# Mutating a nanobody against a bacterial cyclase

The target was a cyclase from the Bacteroidota/Chlorobiota group, possibly a single domain of it: MPTVVMRHKVGDFDTWMTGHSDRVEIFSQFGTSFQTFQDTDDPNSIVLVAEVTDMAKMQEVLGDPEVMQKVAIEKHTVILPVVVSMPVAV

The starting binder was this nanobody, numbered sequentially rather than by an antibody scheme: QVQLVETGGGLVQPGGSLRLSCTASGFNFRLNFMYWVRQAPGKGLEWLSEISLSGGSISYADSVKGRFTISRDNAKNTLYLQMNSLQPDDTAVYFCAKEKPGVTGRNPENYYWGQGTQVTVSS

Modelled complex:
Amino acid sequence: MPTVVMRHKVGDFDTWMTGHSDRVEIFSQFGTSFQTFQDTDDPNSIVLVAEVTDMAKMQEVLGDPEVMQKVAIEKHTVILPVVVSMPVAV
Amino acid sequence: QVQLVETGGGLVQPGGSLRLSCTASGFNFRLNFMYWVRQAPGKGLEWLSEISLSGGSISYADSVKGRFTISRDNAKNTLYLQMNSLQPDDTAVYFCAKEKPGVTGRNPENYYWGQGTQVTVSS
């Protein structure tokens, strides 16, 4: 059950934050322990952290245009790219 | 295919209440913003309310604020509109709506629509 990190910019942080419960709804499809971080110098730089329980479902949901284009970008002001980081084997 | 079916309309006296339901199929309901829109006789569309995926973000037209409440039950794929303190000016056909993929704005052609349910407020 990997910890996955996603980072991106937003157009307007306050608008983006109104979508928090929607992001929890989306992330609950494939993960747990959803956490949100904001850069201390740039309030529009966002990091999301989740424990992913279903990687295939994550790819399906995040690849859905209704999620990425309609919800994330249009309603919540996410600015592409969304950079996804996976754990490194050590 | 996308299907939206409104129910719960009818005749009610001024000051009365009605609860509309919209059952949805053919798309992932819990991942979509949903809308209520009405059309009074001889008038254009009036966009009444918007609800986000979780119900965490909700907006209303000024004409219905404080009287109407939008809600959703994602387990039942159902959208609701509770209408209180109804007035004769609320007489209209009420539609639920969902945006089509890849389009934006309130152009009616950008939405899937139900058949609507008639609400009549009369003494």

All structures and outcomes here were computed predictions, and none was tested experimentally.

1. The first mutant carried Arg30→Lys in the binder's CDR1, where arginine formed a salt bridge with target Glu25 and rested against Gln29. The change seemed to hurt predicted binding, so the starting design remained the running best. The mutant could not be placed reliably on the target. Since lysine kept the charge, arginine's reach or hydrogen-bonding geometry may have mattered more.

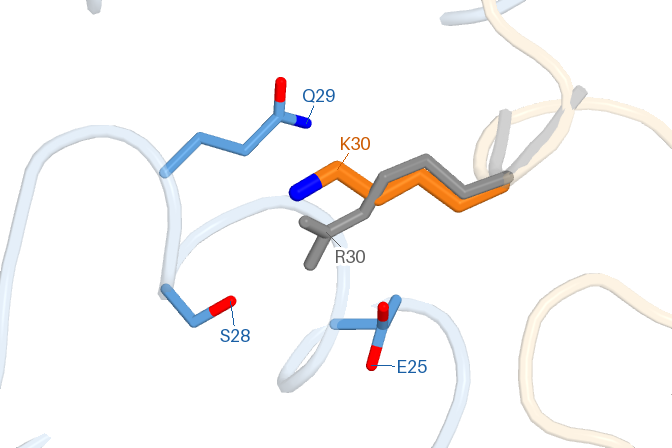
Arg30→Lys, with the old side chain in gray, the new one in orange, and target Glu25, Ser28 and Gln29 in blue. Each close-up shows one of several predicted models, with close polar atoms joined by dashes; the description keeps to bonds found in a majority of the models.

2. Glu99→Leu replaced a CDR3 glutamate that lay against target Lys70 and formed a salt bridge with it. Carrying this mutation, the binder formed a far weaker predicted interaction than the running best did. No dependable pose emerged, plausibly because leucine could not pair with the lysine's charge.

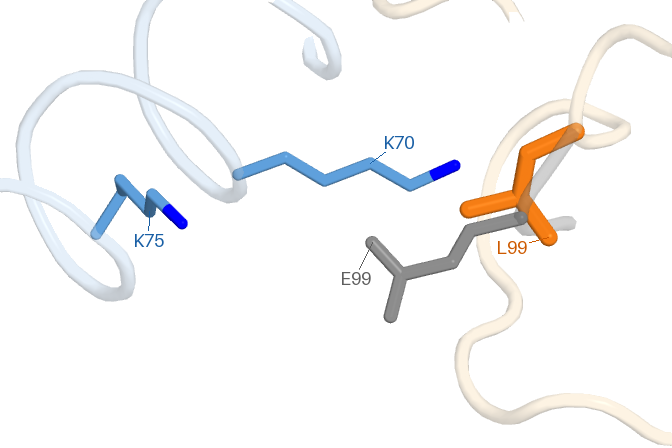
Glu99→Leu, with target Lys70 and Lys75.

3. Phe33→Leu/Ser57→Tyr changed CDR1 and CDR2 together. The phenylalanine had packed against target Val71 and Lys75, while the serine only grazed target Thr18. Predicted affinity following these mutations increased, and this mutant became the running best. Binder Leu33 touched target Lys70 and Val71 and hydrogen-bonded through its backbone to Glu66, while binder Tyr57 lay against target Lys75. Binder Ser54 traded a hydrogen bond to target Ser21 for one to Glu25. The backbone of binder Gly55 and Gly56 gained bonds to target Asp22 as that of binder Leu53 let go, and binder Arg30 left target Gln29. The loops may have settled into a better fit, but neither mutation could be credited alone.

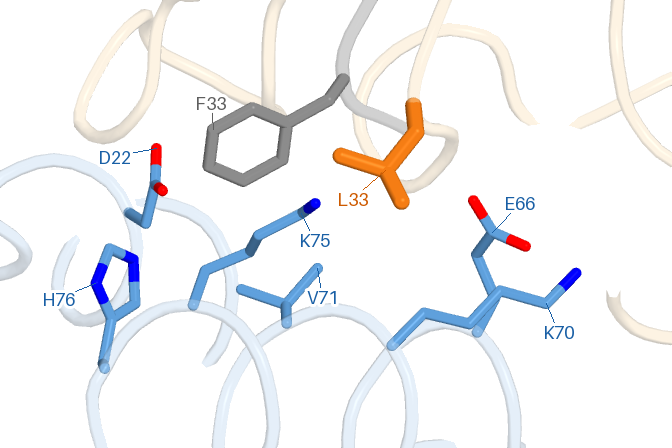
Phe33→Leu, with target residues including Glu66, Lys70, Val71 and Lys75.

4. Arg106→Tyr altered a CDR3 residue with no lasting target contact. Predicted binding, given this mutation, stayed about level, and the running best was kept. Tyrosine found no steady partner either, suggesting that the position lay outside the interface.

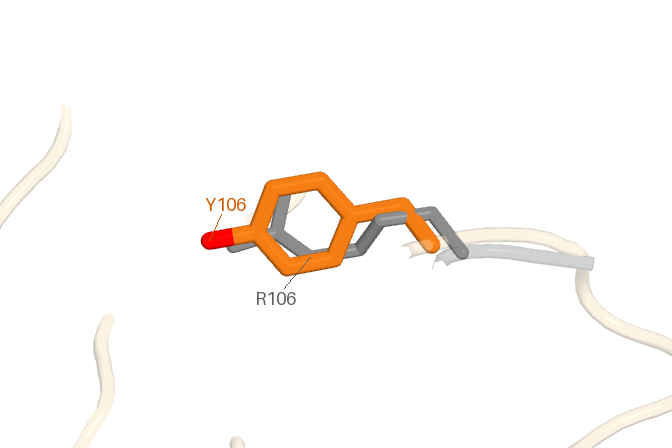
Arg106→Tyr, with no target residue near enough to draw.

5. Gly56→Asn added a side chain in CDR2, where the glycine's backbone hydrogen-bonded to target Asp22. With asparagine introduced, computed affinity fell sharply, and glycine stayed. The mutant had no well-defined pose. Glycine permits tight turns and takes little room, and the loop may have needed either property to approach the aspartate.

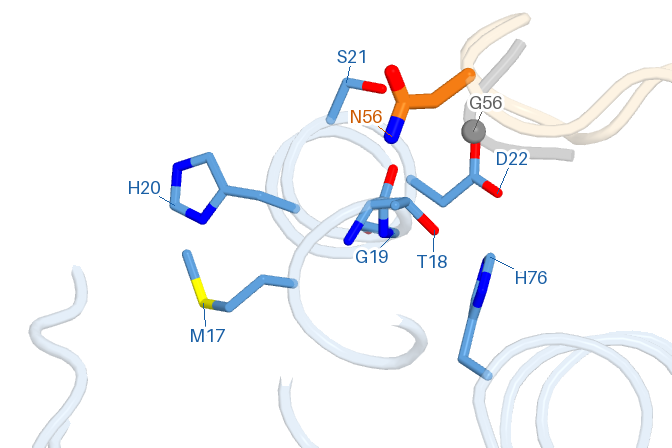
Gly56→Asn laid onto the earlier design's pose, with target residues including Thr18, Gly19 and Asp22.

6. Tyr57→Gln exchanged the CDR2 ring that rested on target Lys75 for a flexible amide. The prediction was that the binder might well bind far less avidly, so tyrosine stayed. The mutant's placement was uncertain. Glutamine probably lacked the broad surface that a ring offers to a lysine's hydrocarbon stem.

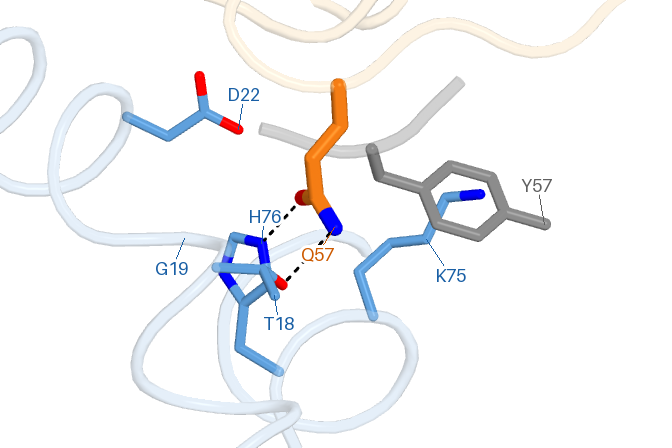
Tyr57→Gln, with target residues including Asp22, Lys75 and His76.

7. Leu53→Phe enlarged a CDR2 side chain that touched target Asp22, Ile26 and Val71. The change seemed to help predicted binding and entered the running best. Phenylalanine kept those contacts, reached target Glu25, Glu66 and Val67, and restored this position's backbone hydrogen bond to Asp22. The ring probably filled the space between the target's helices more completely.

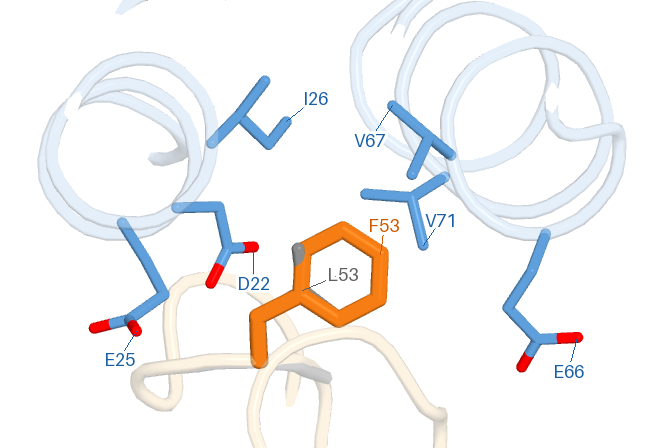
Leu53→Phe, with target Asp22, Glu25, Ile26, Glu66, Val67 and Val71.

8. Glu99→Leu was tried again on the new running best. Here the binder's glutamate still lay against target Lys70 in a salt bridge, but also sat near the like charge of target Glu66. Carrying leucine, the binder formed a much weaker modelled interaction, and the mutant was dropped. Again it had no reliable pose, suggesting that losing the salt bridge outweighed any relief from repulsion.

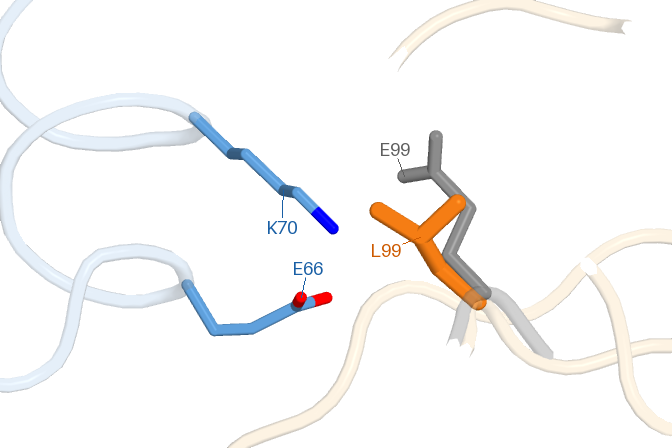
Glu99→Leu laid onto the earlier design's pose, with target Glu66 and Lys70.

9. Leu33→Tyr replaced the CDR1 leucine that touched target Lys70 and Val71 and bonded through its backbone to Glu66. Predicted affinity, with the running best as reference, decreased greatly, so leucine remained. No convincing complex emerged. The starting design had accommodated phenylalanine here, so the trouble may have been the added hydroxyl, or crowding now that binder positions 53 and 57 also carried rings.

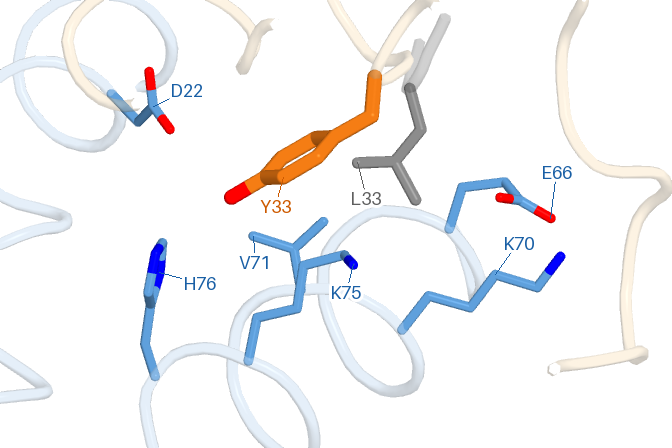
Leu33→Tyr, with target residues including Glu66, Lys70 and Val71.

10. Arg30→Lys/Leu31→Gly changed neighbors in CDR1. Arginine had lain against target Glu25 in a salt bridge, and leucine had covered target Glu25, Ile26, Gln29, Val61 and Val67. Given both mutations, predicted binding dropped, and neither was kept. Lysine touched target Glu25 without the salt bridge, glycine merely brushed target Ile26 and Glu66, and binder Leu33 gained packing against that Glu66. Both the lost pairing and the lost hydrophobic cover could have contributed.

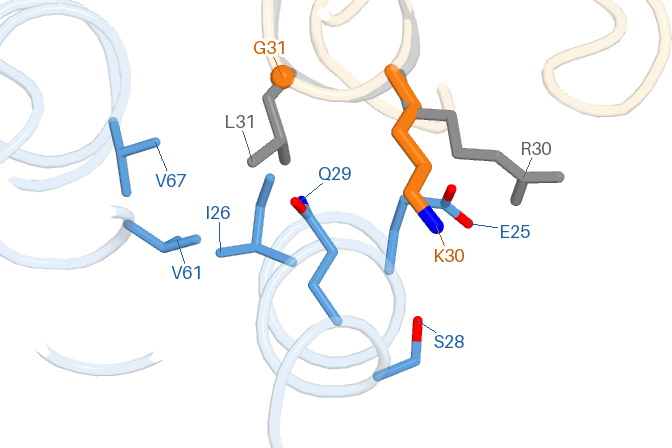
Arg30→Lys/Leu31→Gly, with target residues including Glu25, Ile26, Val61 and Val67.

11. Glu99→Trp put a large aromatic group in place of the CDR3 glutamate that paired with target Lys70 near Glu66. With tryptophan introduced, predicted affinity fell steeply, and the running best stood. The binder could not be positioned with confidence. As with leucine, nonpolar surface apparently could not substitute for the charge pair.

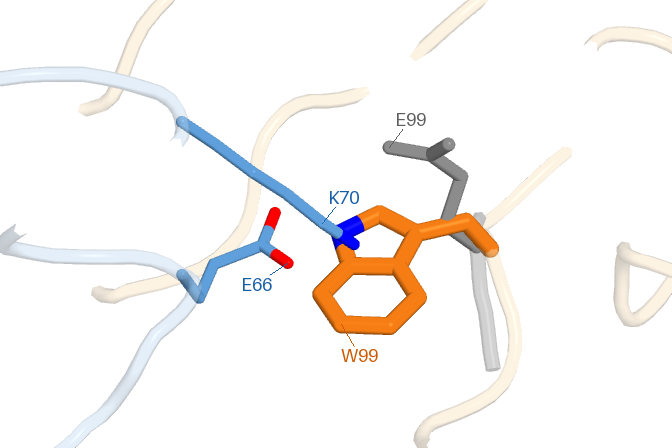
Glu99→Trp laid onto the earlier design's pose, with target Glu66 and Lys70.

12. Ser54→Ala removed a hydroxyl from CDR2. Serine had touched target Ser21 and hydrogen-bonded to Glu25 and, through its backbone, to Asp22. With alanine, the binder was predicted to bind more avidly, and this mutant became the running best. Alanine lost the bond to target Glu25 and kept the rest, so the contacts did not explain the gain. Perhaps that bond had not repaid the cost of stripping water from the hydroxyl.

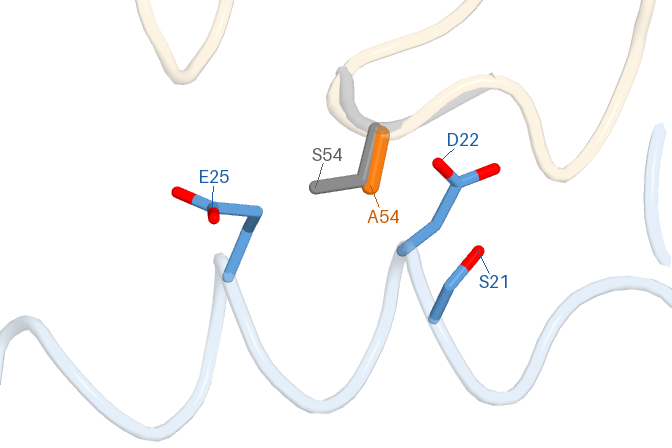
Ser54→Ala, with target Ser21, Asp22 and Glu25.

13. Val103→Trp enlarged a CDR3 residue whose backbone hydrogen-bonded to target Lys70. The change seemed to hurt computed binding and was left behind. Tryptophan made no persistent target contact, so its bulk may have pulled the backbone away from the lysine.

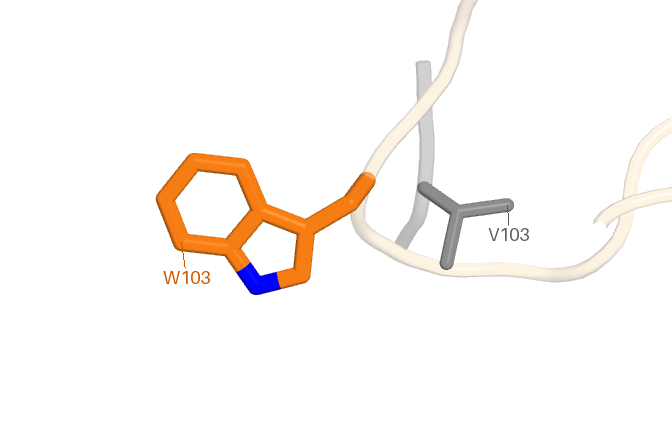
Val103→Trp, with no target residue near enough to draw.

14. Arg30→Asn put a neutral amide in place of the CDR1 arginine that formed a salt bridge with target Glu25. Carrying it, the binder formed a predicted interaction that roughly matched that of the running best, which was retained. Asparagine lay against the same glutamate and hydrogen-bonded to it. Taken with the lysine result, this suggested that a well-placed hydrogen bond counted for more than positive charge.

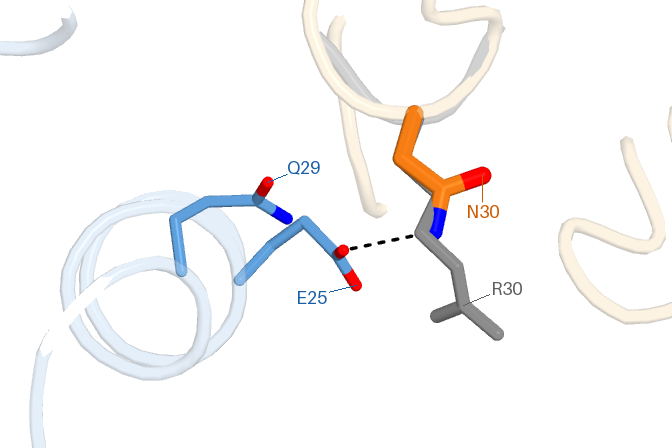
Arg30→Asn, with target Glu25 and Gln29.

15. Leu31→His/Tyr57→Ser replaced the CDR1 leucine on the target patch around Ile26, Val61 and Val67, and the CDR2 tyrosine on target Lys75. Expected affinity following these mutations decreased greatly, and both were discarded. Histidine hydrogen-bonded to target Gln29 and Asp64 and still touched the valines, but left Glu25 and Ile26. Serine only skimmed target Asp22, Lys75 and His76. Binder Leu33 lost its hold on target Glu66 and Lys70, while binder Arg30 reached target Gln29. Target Glu25 exchanged contact with binder Phe53 for binder Ala54 and framework Asn74. The new polar contacts apparently did not offset the lost packing, though each mutation's share was unclear.

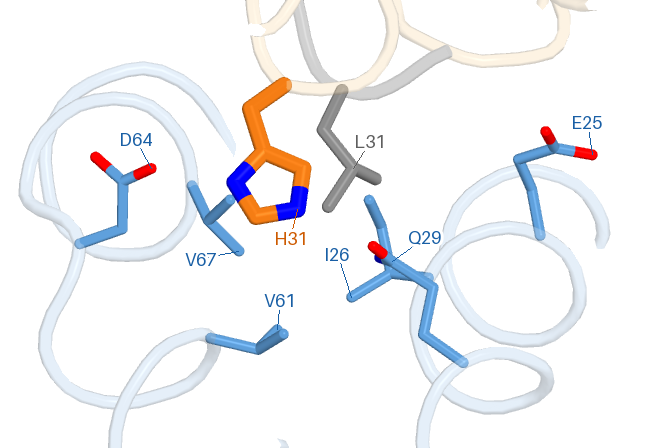
Leu31→His, with target residues including Ile26, Gln29, Val61, Asp64 and Val67.

16. Arg30→Glu/Val103→Asn reversed the CDR1 charge paired with target Glu25 and altered the CDR3 residue whose backbone bonded to target Lys70. Modelled binding, given this pair, dropped, leaving the running best unchanged. Asparagine preserved the backbone bond, while the new glutamate lay against the like charge of target Glu25. Repulsion was the likelier cause, although neither mutation was tried alone.

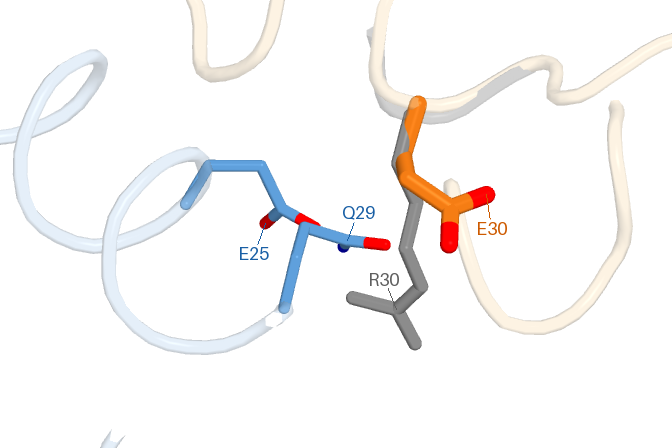
Arg30→Glu, with target Glu25 and Gln29.

17. Asn32→Asp/Leu33→Ile changed CDR1 residues that met target Glu66, the asparagine by packing and the leucine by a backbone hydrogen bond. Leucine also touched target Lys70 and Val71. With both introduced, predicted affinity fell a long way, and the pair was not kept. Aspartate brought a negative charge close to target Glu66. Isoleucine kept the backbone bond and touched target Glu66 and Val71, but no longer Lys70. Repulsion, altered branching or both may have been responsible.

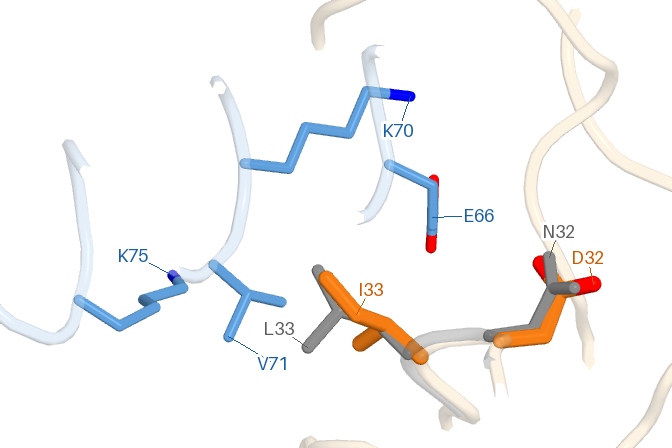
Asn32→Asp/Leu33→Ile, with target Glu66, Lys70, Val71 and Lys75.

18. Gly105→Thr added a side chain at a CDR3 position with no stable target contact. By prediction, the mutant might well bind much as before, and the running best stayed. Threonine also made no lasting contact, which probably explained the indifference.

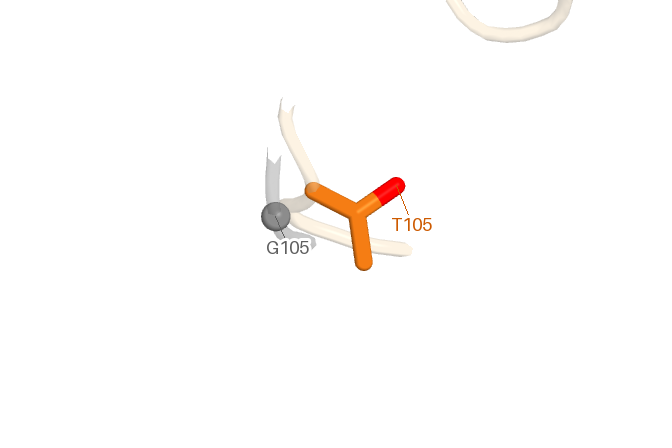
Gly105→Thr, with no target residue near enough to draw.

19. Phe53→Gly removed the CDR2 ring that touched target Asp22, Glu25, Ile26, Glu66, Val67 and Val71, at a position whose backbone also bonded to Asp22. The change seemed to hurt predicted binding severely, and phenylalanine stayed. No trustworthy pose remained. Glycine probably left a gap between the helices and loosened the loop, consistent with the earlier gain from enlarging this residue.

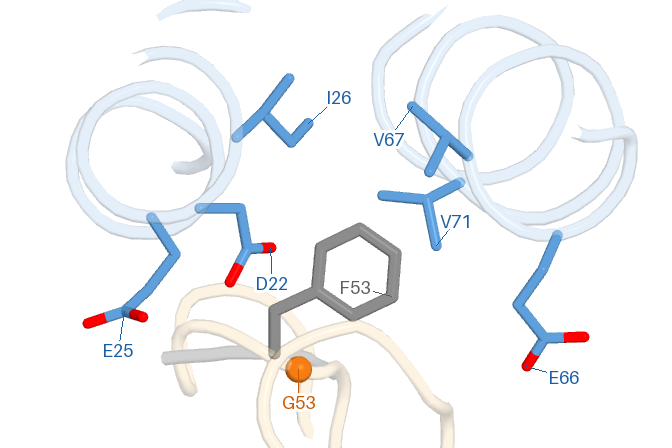
Phe53→Gly laid onto the earlier design's pose, with target residues including Asp22, Ile26, Val67 and Val71.

The best design overall was mutant 12, which had accumulated Phe33→Leu/Leu53→Phe/Ser54→Ala/Ser57→Tyr. Its predicted binding was far better than that of the starting nanobody, and its interface was modelled with confidence.

Its sequence was: QVQLVETGGGLVQPGGSLRLSCTASGFNFRLNLMYWVRQAPGKGLEWLSEISFAGGYISYADSVKGRFTISRDNAKNTLYLQMNSLQPDDTAVYFCAKEKPGVTGRNPENYYWGQGTQVTVSS

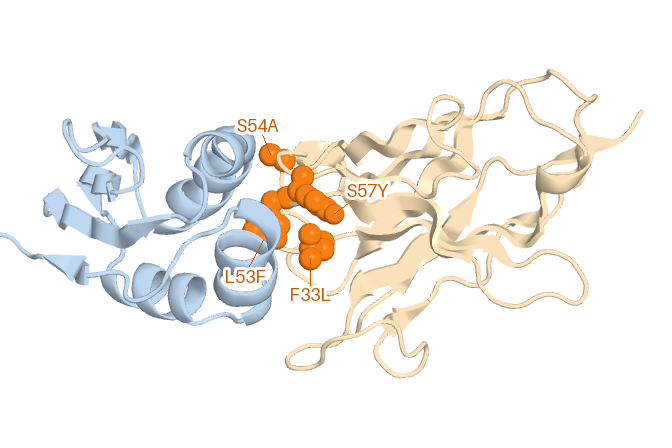
The whole final complex, with the target in pale blue, the binder in pale orange, and side chains that differ from the start as orange spheres.

For this helical face of the target, the predictions favored hydrophobic packing flanked by specific polar contacts. A large ring at binder position 53 spanned target Ile26, Val67 and Val71. Leucine at binder position 31 covered target Ile26, Val61 and Val67, and leucine at 33 met target Lys70 and Val71. Small residues at binder positions 54 to 56, alanine followed by glycines, presented their backbone to target Asp22.

Around that core, the predictions favored binder Tyr57 against target Lys75 and binder Glu99 paired with target Lys70, which also bonded to the backbone of binder Val103. At binder position 30, either arginine or asparagine suited target Glu25. Binder Asn28, Glu50 and Ser52 made polar contacts with target Gln29, Lys75 and Asp22, respectively, but were never varied.

The predictions disfavored stripping the rings from binder positions 53 and 57, as well as lysine at 30, tyrosine at 33, asparagine at 56, nonpolar residues at 99 and tryptophan at 103. Less certainly, because the mutations came in pairs, they argued against giving up binder Leu31 or placing acidic side chains beside target Glu25 and Glu66.